# A minibinder against a Fido domain-containing protein

A tryptophan stands out on one helix of the target, a Fido domain-containing protein from Aurantimonadaceae. It belongs to a largely helical site that mixes nonpolar and charged side chains, and a 67-residue minibinder meets this site with two helices and adjoining loops.

Target sequence: MGSRLVPLDKWVVLALHADQLAHFGGAPGLRDEGLLASAVARVGNRLLDGGRAVSLSELAASLAFGIIRNHAFIDGNKRTSLAAALVFLEANGKALRSCDDDLLRTWLDLAAGDLSEQDLARWLEPRLAPLDGRGDDAGD

Starting binder: MIILKEDDDENKKEQVEKYEKLIKETKAGIDKKEVDDYFEKNKDELAEILYIAYKIAKNLRKFFKKL

Computed backbone of the complex, before any changes:
């Protein structure tokens, strides 16, 4: 996977959401398919606009913020936004390291509108670590 | 290439099928034919990403319950 970024498309986010509902319940459905598509497109758009200097933290934050702010789903927006951010980071070689209380508080603040996209990116940056290198990192 | 990857490839295919089924079962208003077409066309790419999704969901199930 060299230096190429792996974005998530809307179908992956839909899969994450479906799984969250299957395990935790909630009303199914999208409020508007365009809201989901717009939230997901944020990552690709940032890469097209300025590509160089954009960090994984900024991209993950943009994705998660977009899902929360657009509120694309009836239920499960919080869980789905976190799942999407984590999958995006791991698909691109990074794991988020945080204690549960800090992570929970951060995502609740994000959902309440008390954390900006920029603040989320700043929160993520020092908490990213390389994945355990067993399969991918060991690019022997 | 890692030889052990063959067993992971079968599990990855199972997860793609599972997630496709979940989308079709839980999404009111979604075009099931569009889901079928997209997943078939993009099966290999989806296998890698959805396997990561599966592992994250499995490992963090208790945390997601708090959220």
């Amino acid at each position: 996977m060299g230096s190429r970024l792996v974005p998530l498309d809307k179908w992956v986010v839909l899969a994450l959401h479906a799984d969250q509902l299957a395990h935790f319940g909630g009303a199914p459905g999208l409020r508007d398919e365009g809201l989901l598509a717009s939230a997901v497109a944020r990552v690709g758009n940032r890469l097209l606009d300025g590509g160089r200097a954009v960090s994984l933290s900024e991209l993950a934050a943009s994705l998660a913020f977009g899902i929360i702010r657009n509120h694309a789903f009836i239920d499960g927006n919080k869980r789905t936004s976190l799942a999407a951010a984590l999958v995006f980071l791991e698909a691109n070689g990074k794991a988020l390291r945080s204690c549960d209380d800090d992570l929970l508080r951060t995502w609740l603040d994000l959902a309440a509108g008390d954390l900006s996209e920029q603040d989320l990116a700043r929160w993520l940056e020092p908490r990213l670590a390389p994945l355990d290198g067993r399969g991918d990192d060991a690019g022997d | 290439m890692i030889i052990l990857k063959e067993d992971d490839d079968e599990n990855k295919k199972e997860q793609v099928e599972k997630y496709e089924k979940l989308i079709k079962e839980t999404k009111a208003g979604i075009d099931k034919k569009e889901v079928d077409d997209y997943f078939e066309k993009n099966k290999d790419e989806l296998a890698e990403i959805l396997y990561i999704a599966y592992k994250i969901a499995k490992n963090l199930r208790k945390f997601f319950k708090k959220l």

All structures, and the direction of every change in binding, are computed and have not been checked by measurement. Each variant is made from the parent, the best design so far, and its swaps always refer to binder positions.

## 1. L22A, F39I and F64H

Built from the starting design, the L22A, F39I and F64H variant is predicted to be the weaker binder. On the binder's second helix, Phe64 lies against target Gln20, Phe24, Arg79, Leu82 and Ala83, whereas histidine keeps only Phe24. That lost packing is a plausible cause, though binder position 22 also lets go of target Asp19. Position 39 makes no lasting contact either way.

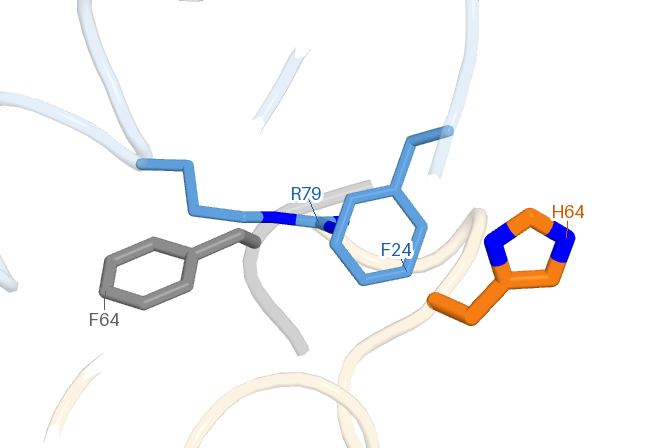
F64H near target Phe24 and Arg79, with the parent laid onto the new pose; the old side chain is gray, the new one orange and target residues blue. Only one of the repeated predictions is pictured each time, with dashes for its possible hydrogen bonds; the text counts only contacts that most of the models share.

## 2. L22R, I23Q and I56V

It would seem that L22R, I23Q and I56V leave predicted affinity much lower. Binder Arg22 gains a salt bridge to target Asp19, but Gln23 sets a polar amide against target Leu14 and Ala15, and the shorter Val56 loses target Glu90. Poorer packing may outweigh the new charge pair.

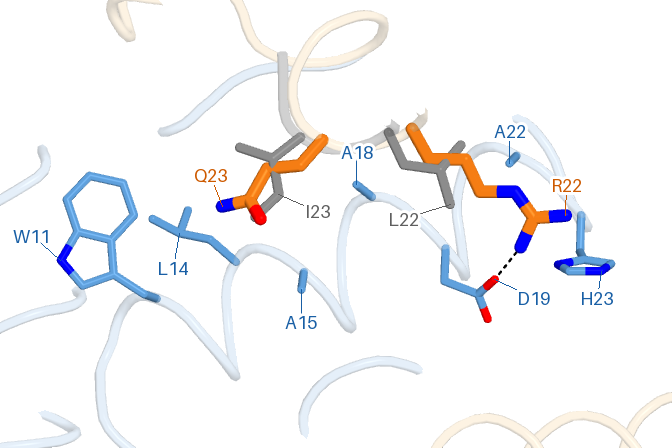
I23Q and L22R beside target Leu14, Ala15, Asp19 and Ala22.

## 3. K27T, I52N and R61L

After K27T, I52N and R61L, the binder is expected to show a large loss in affinity. Its Asn52 abandons the patch that isoleucine covers, formed by target Val87, Glu90 and Ala91. Binder Thr27 and Leu61 give up hydrogen bonds to target His17 and His23, respectively. Any of these losses could contribute.

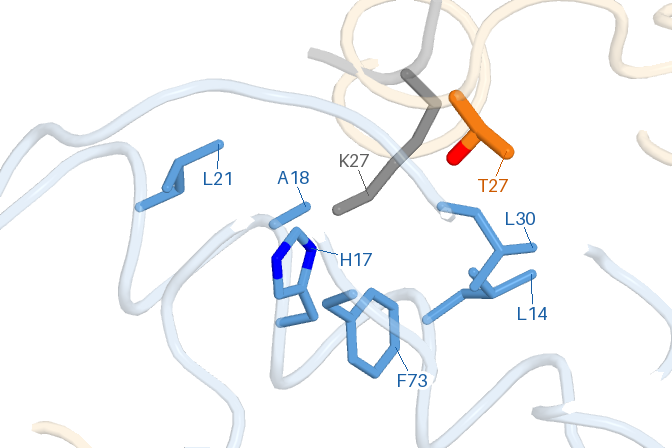
K27T among target Leu14, His17 and Leu30.

## 4. L22Y

When L22Y is introduced into the parent, modelled binding declines. On the binder's first helix, tyrosine keeps leucine's contact with target Asp19 and adds Ala18. The contacts do not explain the decline, a reminder that touching more of the target need not help.

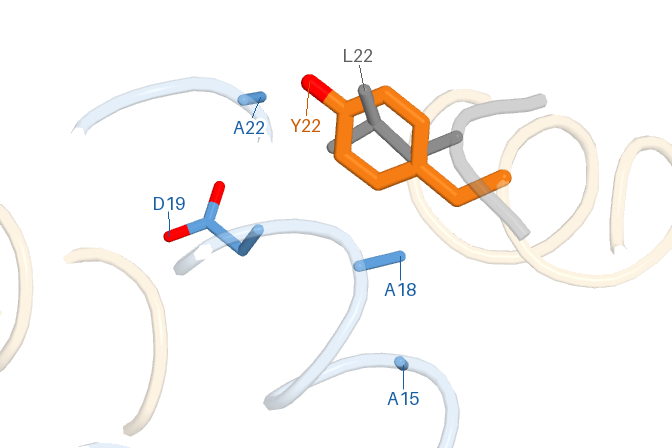
L22Y beside target Ala18 and Asp19.

## 5. I52Y, R61H and F63K

I52Y, R61H and F63K render the binder much less potent in the prediction. Its Lys63 forms a salt bridge with target Asp100 but forfeits phenylalanine's packing against target Leu82, Leu103 and Leu104, probably a poor trade. Binder Tyr52 also exchanges target Val87 for Leu131, and His61 adds a hydrogen bond to target Asp19, so the cause is not isolated.

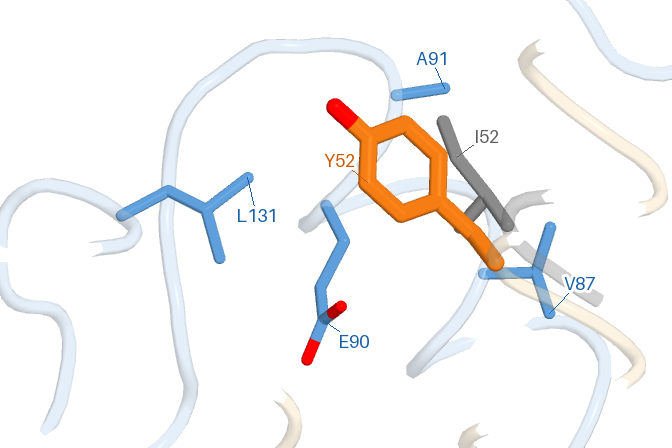
I52Y near target Val87, Glu90, Ala91 and Leu131.

## 6. Y19W

Relative to the parent, Y19W seems to strongly disfavor computed complex formation. The larger ring on the first helix retains target Ala15 and Asp19 and reaches Leu16, while binder Phe64 loses its packing against target Arg79. The added bulk may disturb how the binder sits, though the contacts hardly explain so large an effect.

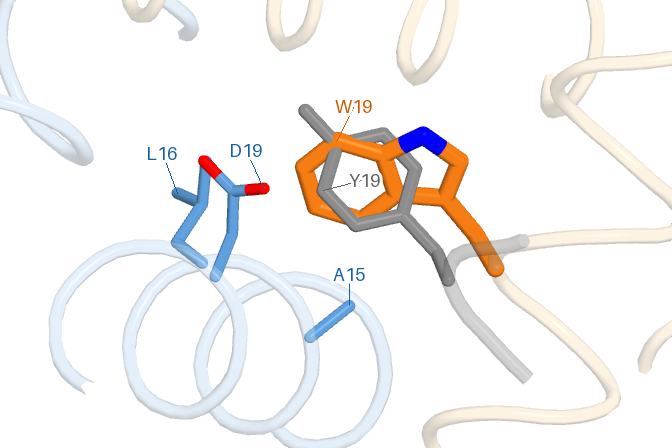
Y19W against target Ala15, Leu16 and Asp19.

## 7. Y38F, I56R and A57P

The variant carrying Y38F, I56R and A57P is predicted to be a far weaker binder than its parent. Binder Phe38 lacks the hydroxyl that bonds to target Asp9, and Arg56 loses target Val87 while forming a salt bridge with Glu90. Proline, which cannot donate a backbone hydrogen bond, may also distort the second helix.

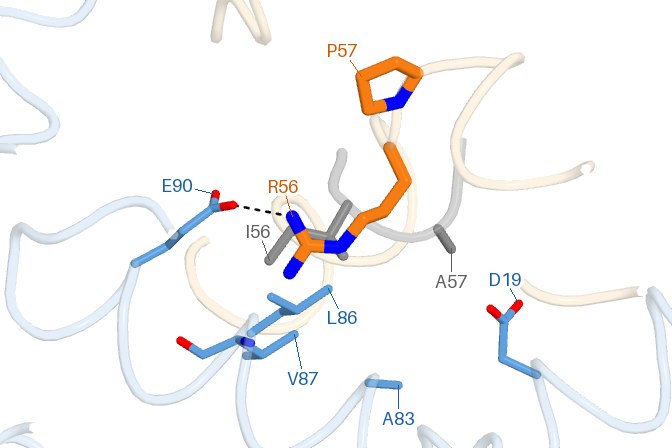
I56R and A57P near target Asp19, Leu86, Val87 and Glu90.

## 8. I49Y

I49Y appears to leave computed affinity lower. On the second helix, isoleucine rests against target Val6 and Val12, whereas tyrosine keeps Val12 and shifts to Leu8 and Ala91. This nonpolar patch may suit a compact, branched side chain better than a long ring.

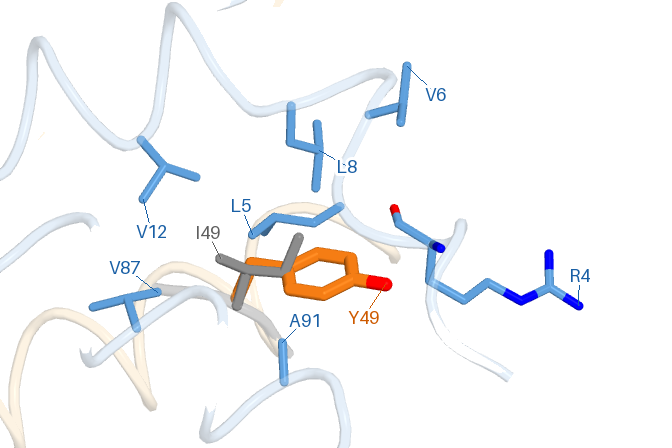
I49Y among target Val6, Leu8, Val12 and Ala91.

## 9. L22Q, K27E and A53L

After L22Q, K27E and A53L, the binder is expected to roughly match the parent in affinity. Its Gln22 and Glu27 gain hydrogen bonds to the target backbone, and Leu53 settles against target Ala15 and Leu16. Contacts lost elsewhere, with target Trp11 and Val6, may offset these gains. The swaps are not kept.

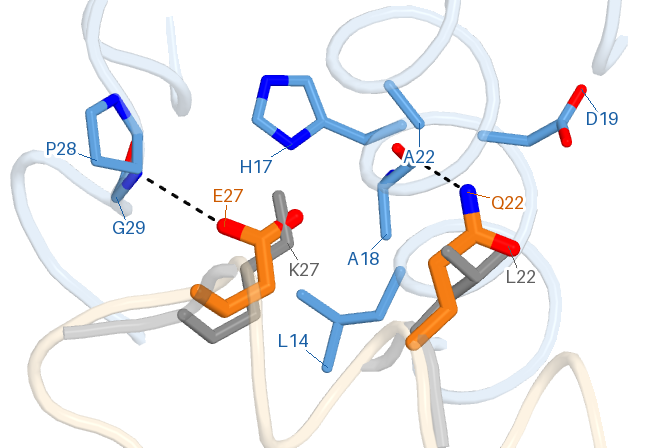
K27E and L22Q near target His17, Ala18 and Gly29.

## 10. L50F, I52V and K65E

When L50F, I52V and K65E enter the parent, predicted binding holds about steady. Binder Phe50 meets target Val12 and Ala15, which leucine only grazes, while Val52 keeps target Val87 and Glu90 but loses Ala91. Binder position 65 stays against target Phe24 despite its reversed charge. Small gains and losses may cancel, and the parent is unchanged.

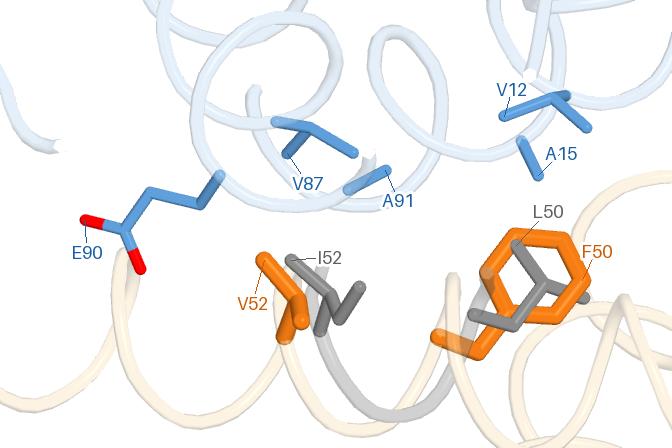
I52V and L50F with target Val12, Ala15, Val87 and Glu90.

## 11. I52L, K65P and L67E

I52L, K65P and L67E render the binder far less potent as modelled. Its terminal Leu67 nestles among target Lys78, Arg79, Leu82, Leu104 and Trp107, but glutamate finds no stable hold there, despite the positive charges nearby. That pocket probably prefers hydrocarbon. Binder Pro65 also largely withdraws from target Phe24 and may disrupt the helix, while Leu52 keeps isoleucine's partners.

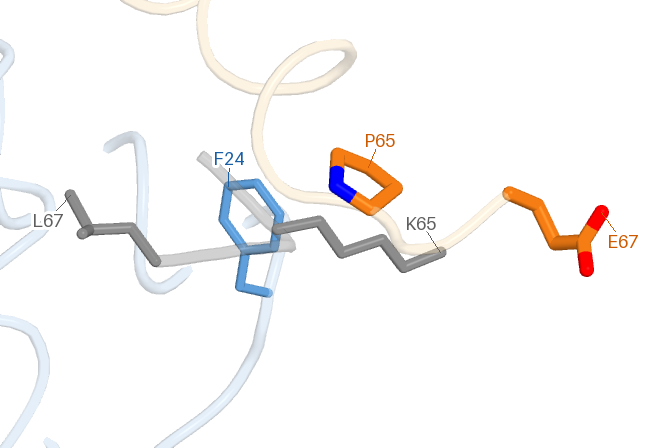
L67E and K65P with target Phe24, the parent laid onto the new pose.

## 12. L22V, L50K and L67H

Compared with the parent, L22V, L50K and L67H seem to sharply disfavor predicted complex formation. The variant cannot be placed reliably on the target, so its contacts are unknown. Putting polar side chains at binder positions 50 and 67, which face nonpolar surfaces in the parent, is one possible cause.

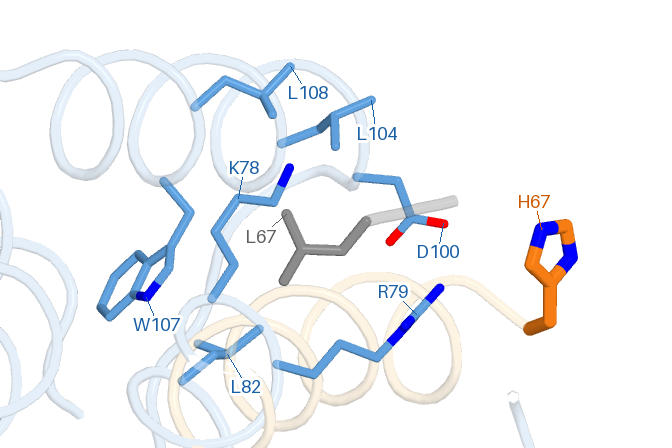
L67H laid onto the parent's pose, near target Lys78, Leu82, Leu104 and Trp107.

## 13. T26Y

Built from the still unchanged starting design, the T26Y variant is predicted to be the stronger binder. At the end of the first helix, threonine touches only target Ala18. Tyrosine also reaches target Leu14, His17 and Gly29, hydrogen bonding to His17 and the Gly29 backbone. The ring apparently fills space that threonine leaves open, and this variant becomes the parent.

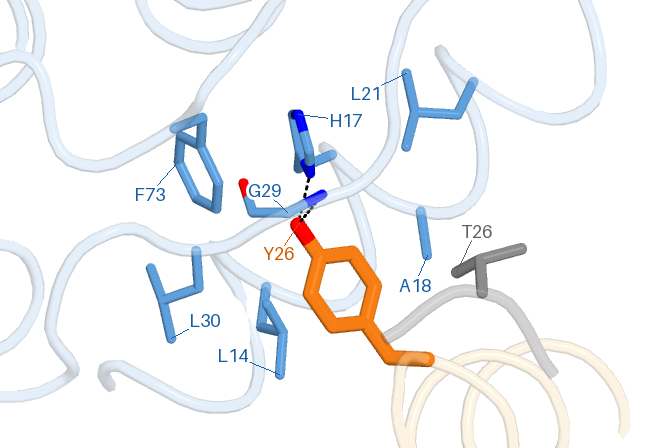
T26Y among target Leu14, His17, Ala18 and Gly29.

## 14. I30F, I52L and R61K

It would seem that I30F, I52L and R61K leave modelled affinity far lower. Binder Phe30 broadens its packing around target Trp11, but Leu52 loses target Val87 and Lys61 loses target His23, hydrogen bond included. These second-helix losses may outweigh any benefit in the loop.

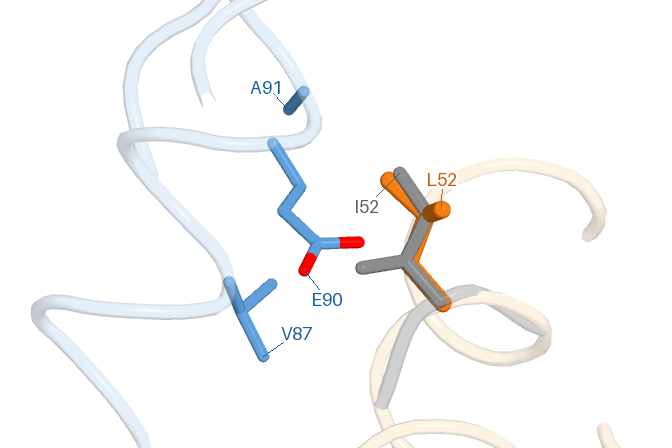
I52L beside target Val87, Glu90 and Ala91.

## 15. M1L, K27H and I30Y

After M1L, K27H and I30Y, the binder is expected to gain affinity over the parent. In the loop between its helices, the parent's Lys27 no longer engages the target, whereas His27 touches target Leu14, His17 and Phe73 and hydrogen bonds to His17. Binder Tyr30 extends from target Trp11 to Leu14, Leu30 and Glu33, while Tyr26 shifts toward target Leu21 and Ala22.

Binder position 1 stays out of contact, so the loop rings are the likelier contributors, though neither is tested alone. All three swaps carry forward with T26Y.

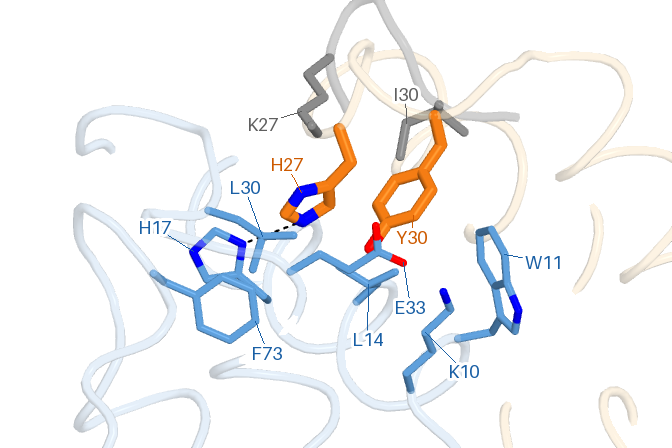
I30Y and K27H with target Trp11, Leu14, His17, Leu30, Glu33 and Phe73.

## 16. F63L

When F63L is introduced into the new parent, computed binding stays about level. Leucine keeps target Asp100, Leu103 and Leu104 and loses Leu82, suggesting that nonpolar bulk matters more here than an aromatic ring. The parent retains Phe63.

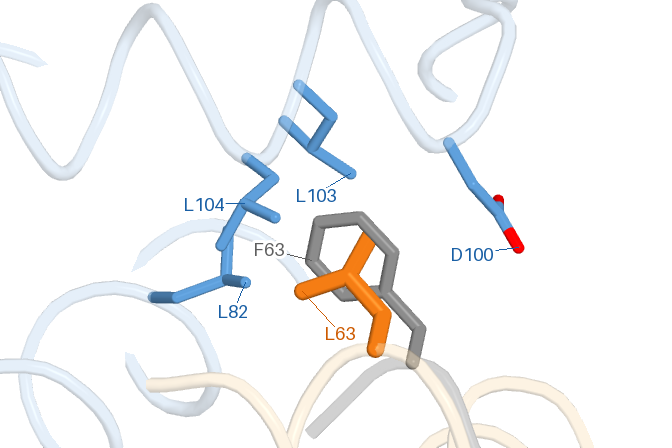
F63L among target Leu82, Asp100, Leu103 and Leu104.

## 17. L50V

L50V is predicted to render the binder less potent. Its Leu50 only brushes target Val12 and Ala15, and valine loses even that. The marginal contact may matter, or valine, a poorer helix former, may weaken the second helix.

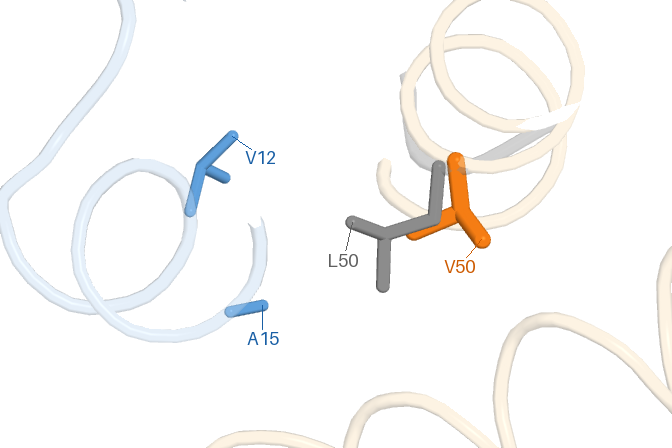
L50V opposite target Val12 and Ala15.

## 18. L22Y

Relative to the present parent, L22Y seems to leave modelled complex formation essentially unaffected, and it is not kept. Tyrosine now touches target Asp19 and Ala22, rather than Ala18 and Asp19 as in variant 4. The effect of a swap can evidently depend on the rest of the binder.

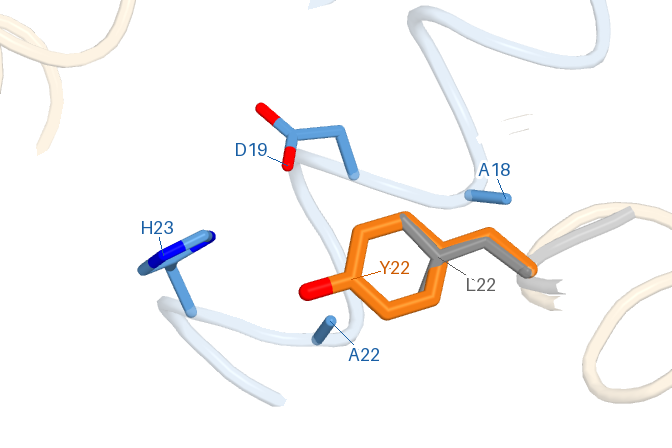
L22Y near target Ala18, Asp19, Ala22 and His23.

## 19. D8E, Y30F and E34D

The D8E, Y30F and E34D variant is predicted to be neither clearly stronger nor weaker than its parent. Binder Phe30 keeps tyrosine's partners, which suggests that the hydroxyl is dispensable. The shorter Asp34 loses target Trp11, and binder position 8 remains out of contact. The parent stands.

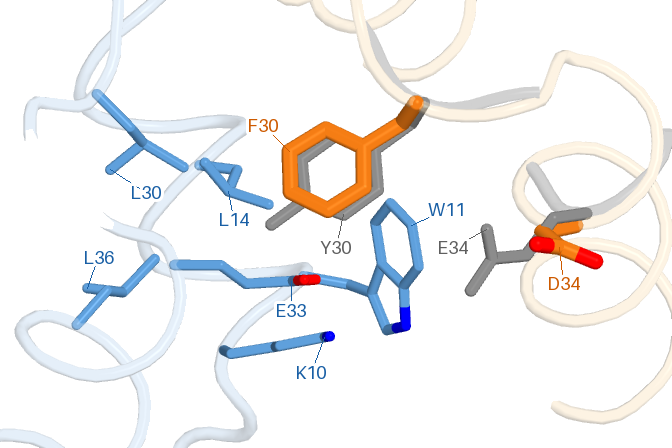
Y30F and E34D around target Trp11, Leu14, Leu30 and Glu33.

## What the target wants from a binder

The best design overall is variant 15, which carries M1L, T26Y, K27H and I30Y and is predicted to bind far better than the start.

Final binder: LIILKEDDDENKKEQVEKYEKLIKEYHAGYDKKEVDDYFEKNKDELAEILYIAYKIAKNLRKFFKKL

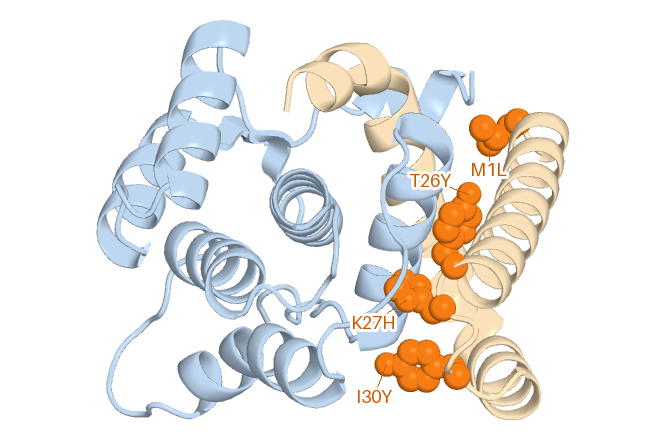
The final complex, with the target pale blue, the binder pale orange and side chains that differ from the start as orange spheres.

The predictions favor rings where the binder's first helix runs into the loop. Tyr26 covers target Ala18, Leu21 and Ala22, His27 bonds to target His17, and tyrosine or phenylalanine at position 30 lies against target Trp11.

Elsewhere they favor preserving the nonpolar fit: binder Ile23 against target Leu14 and Ala15, Ile49 against target Val6 and Val12, and Ile52 and Ile56 around target Val87. Toward the binder's end, they favor arginine at 61 beside target His23, phenylalanine or leucine at 63, and Phe64 and Leu67 around target Leu82. Much of this evidence comes from combined swaps, so individual contributions remain uncertain.

The predictions disfavor tryptophan at binder position 19, tyrosine at 49 and valine at 50. They also weigh against variants with proline in the second helix or polar groups in place of the nonpolar anchors, even when a new salt bridge forms.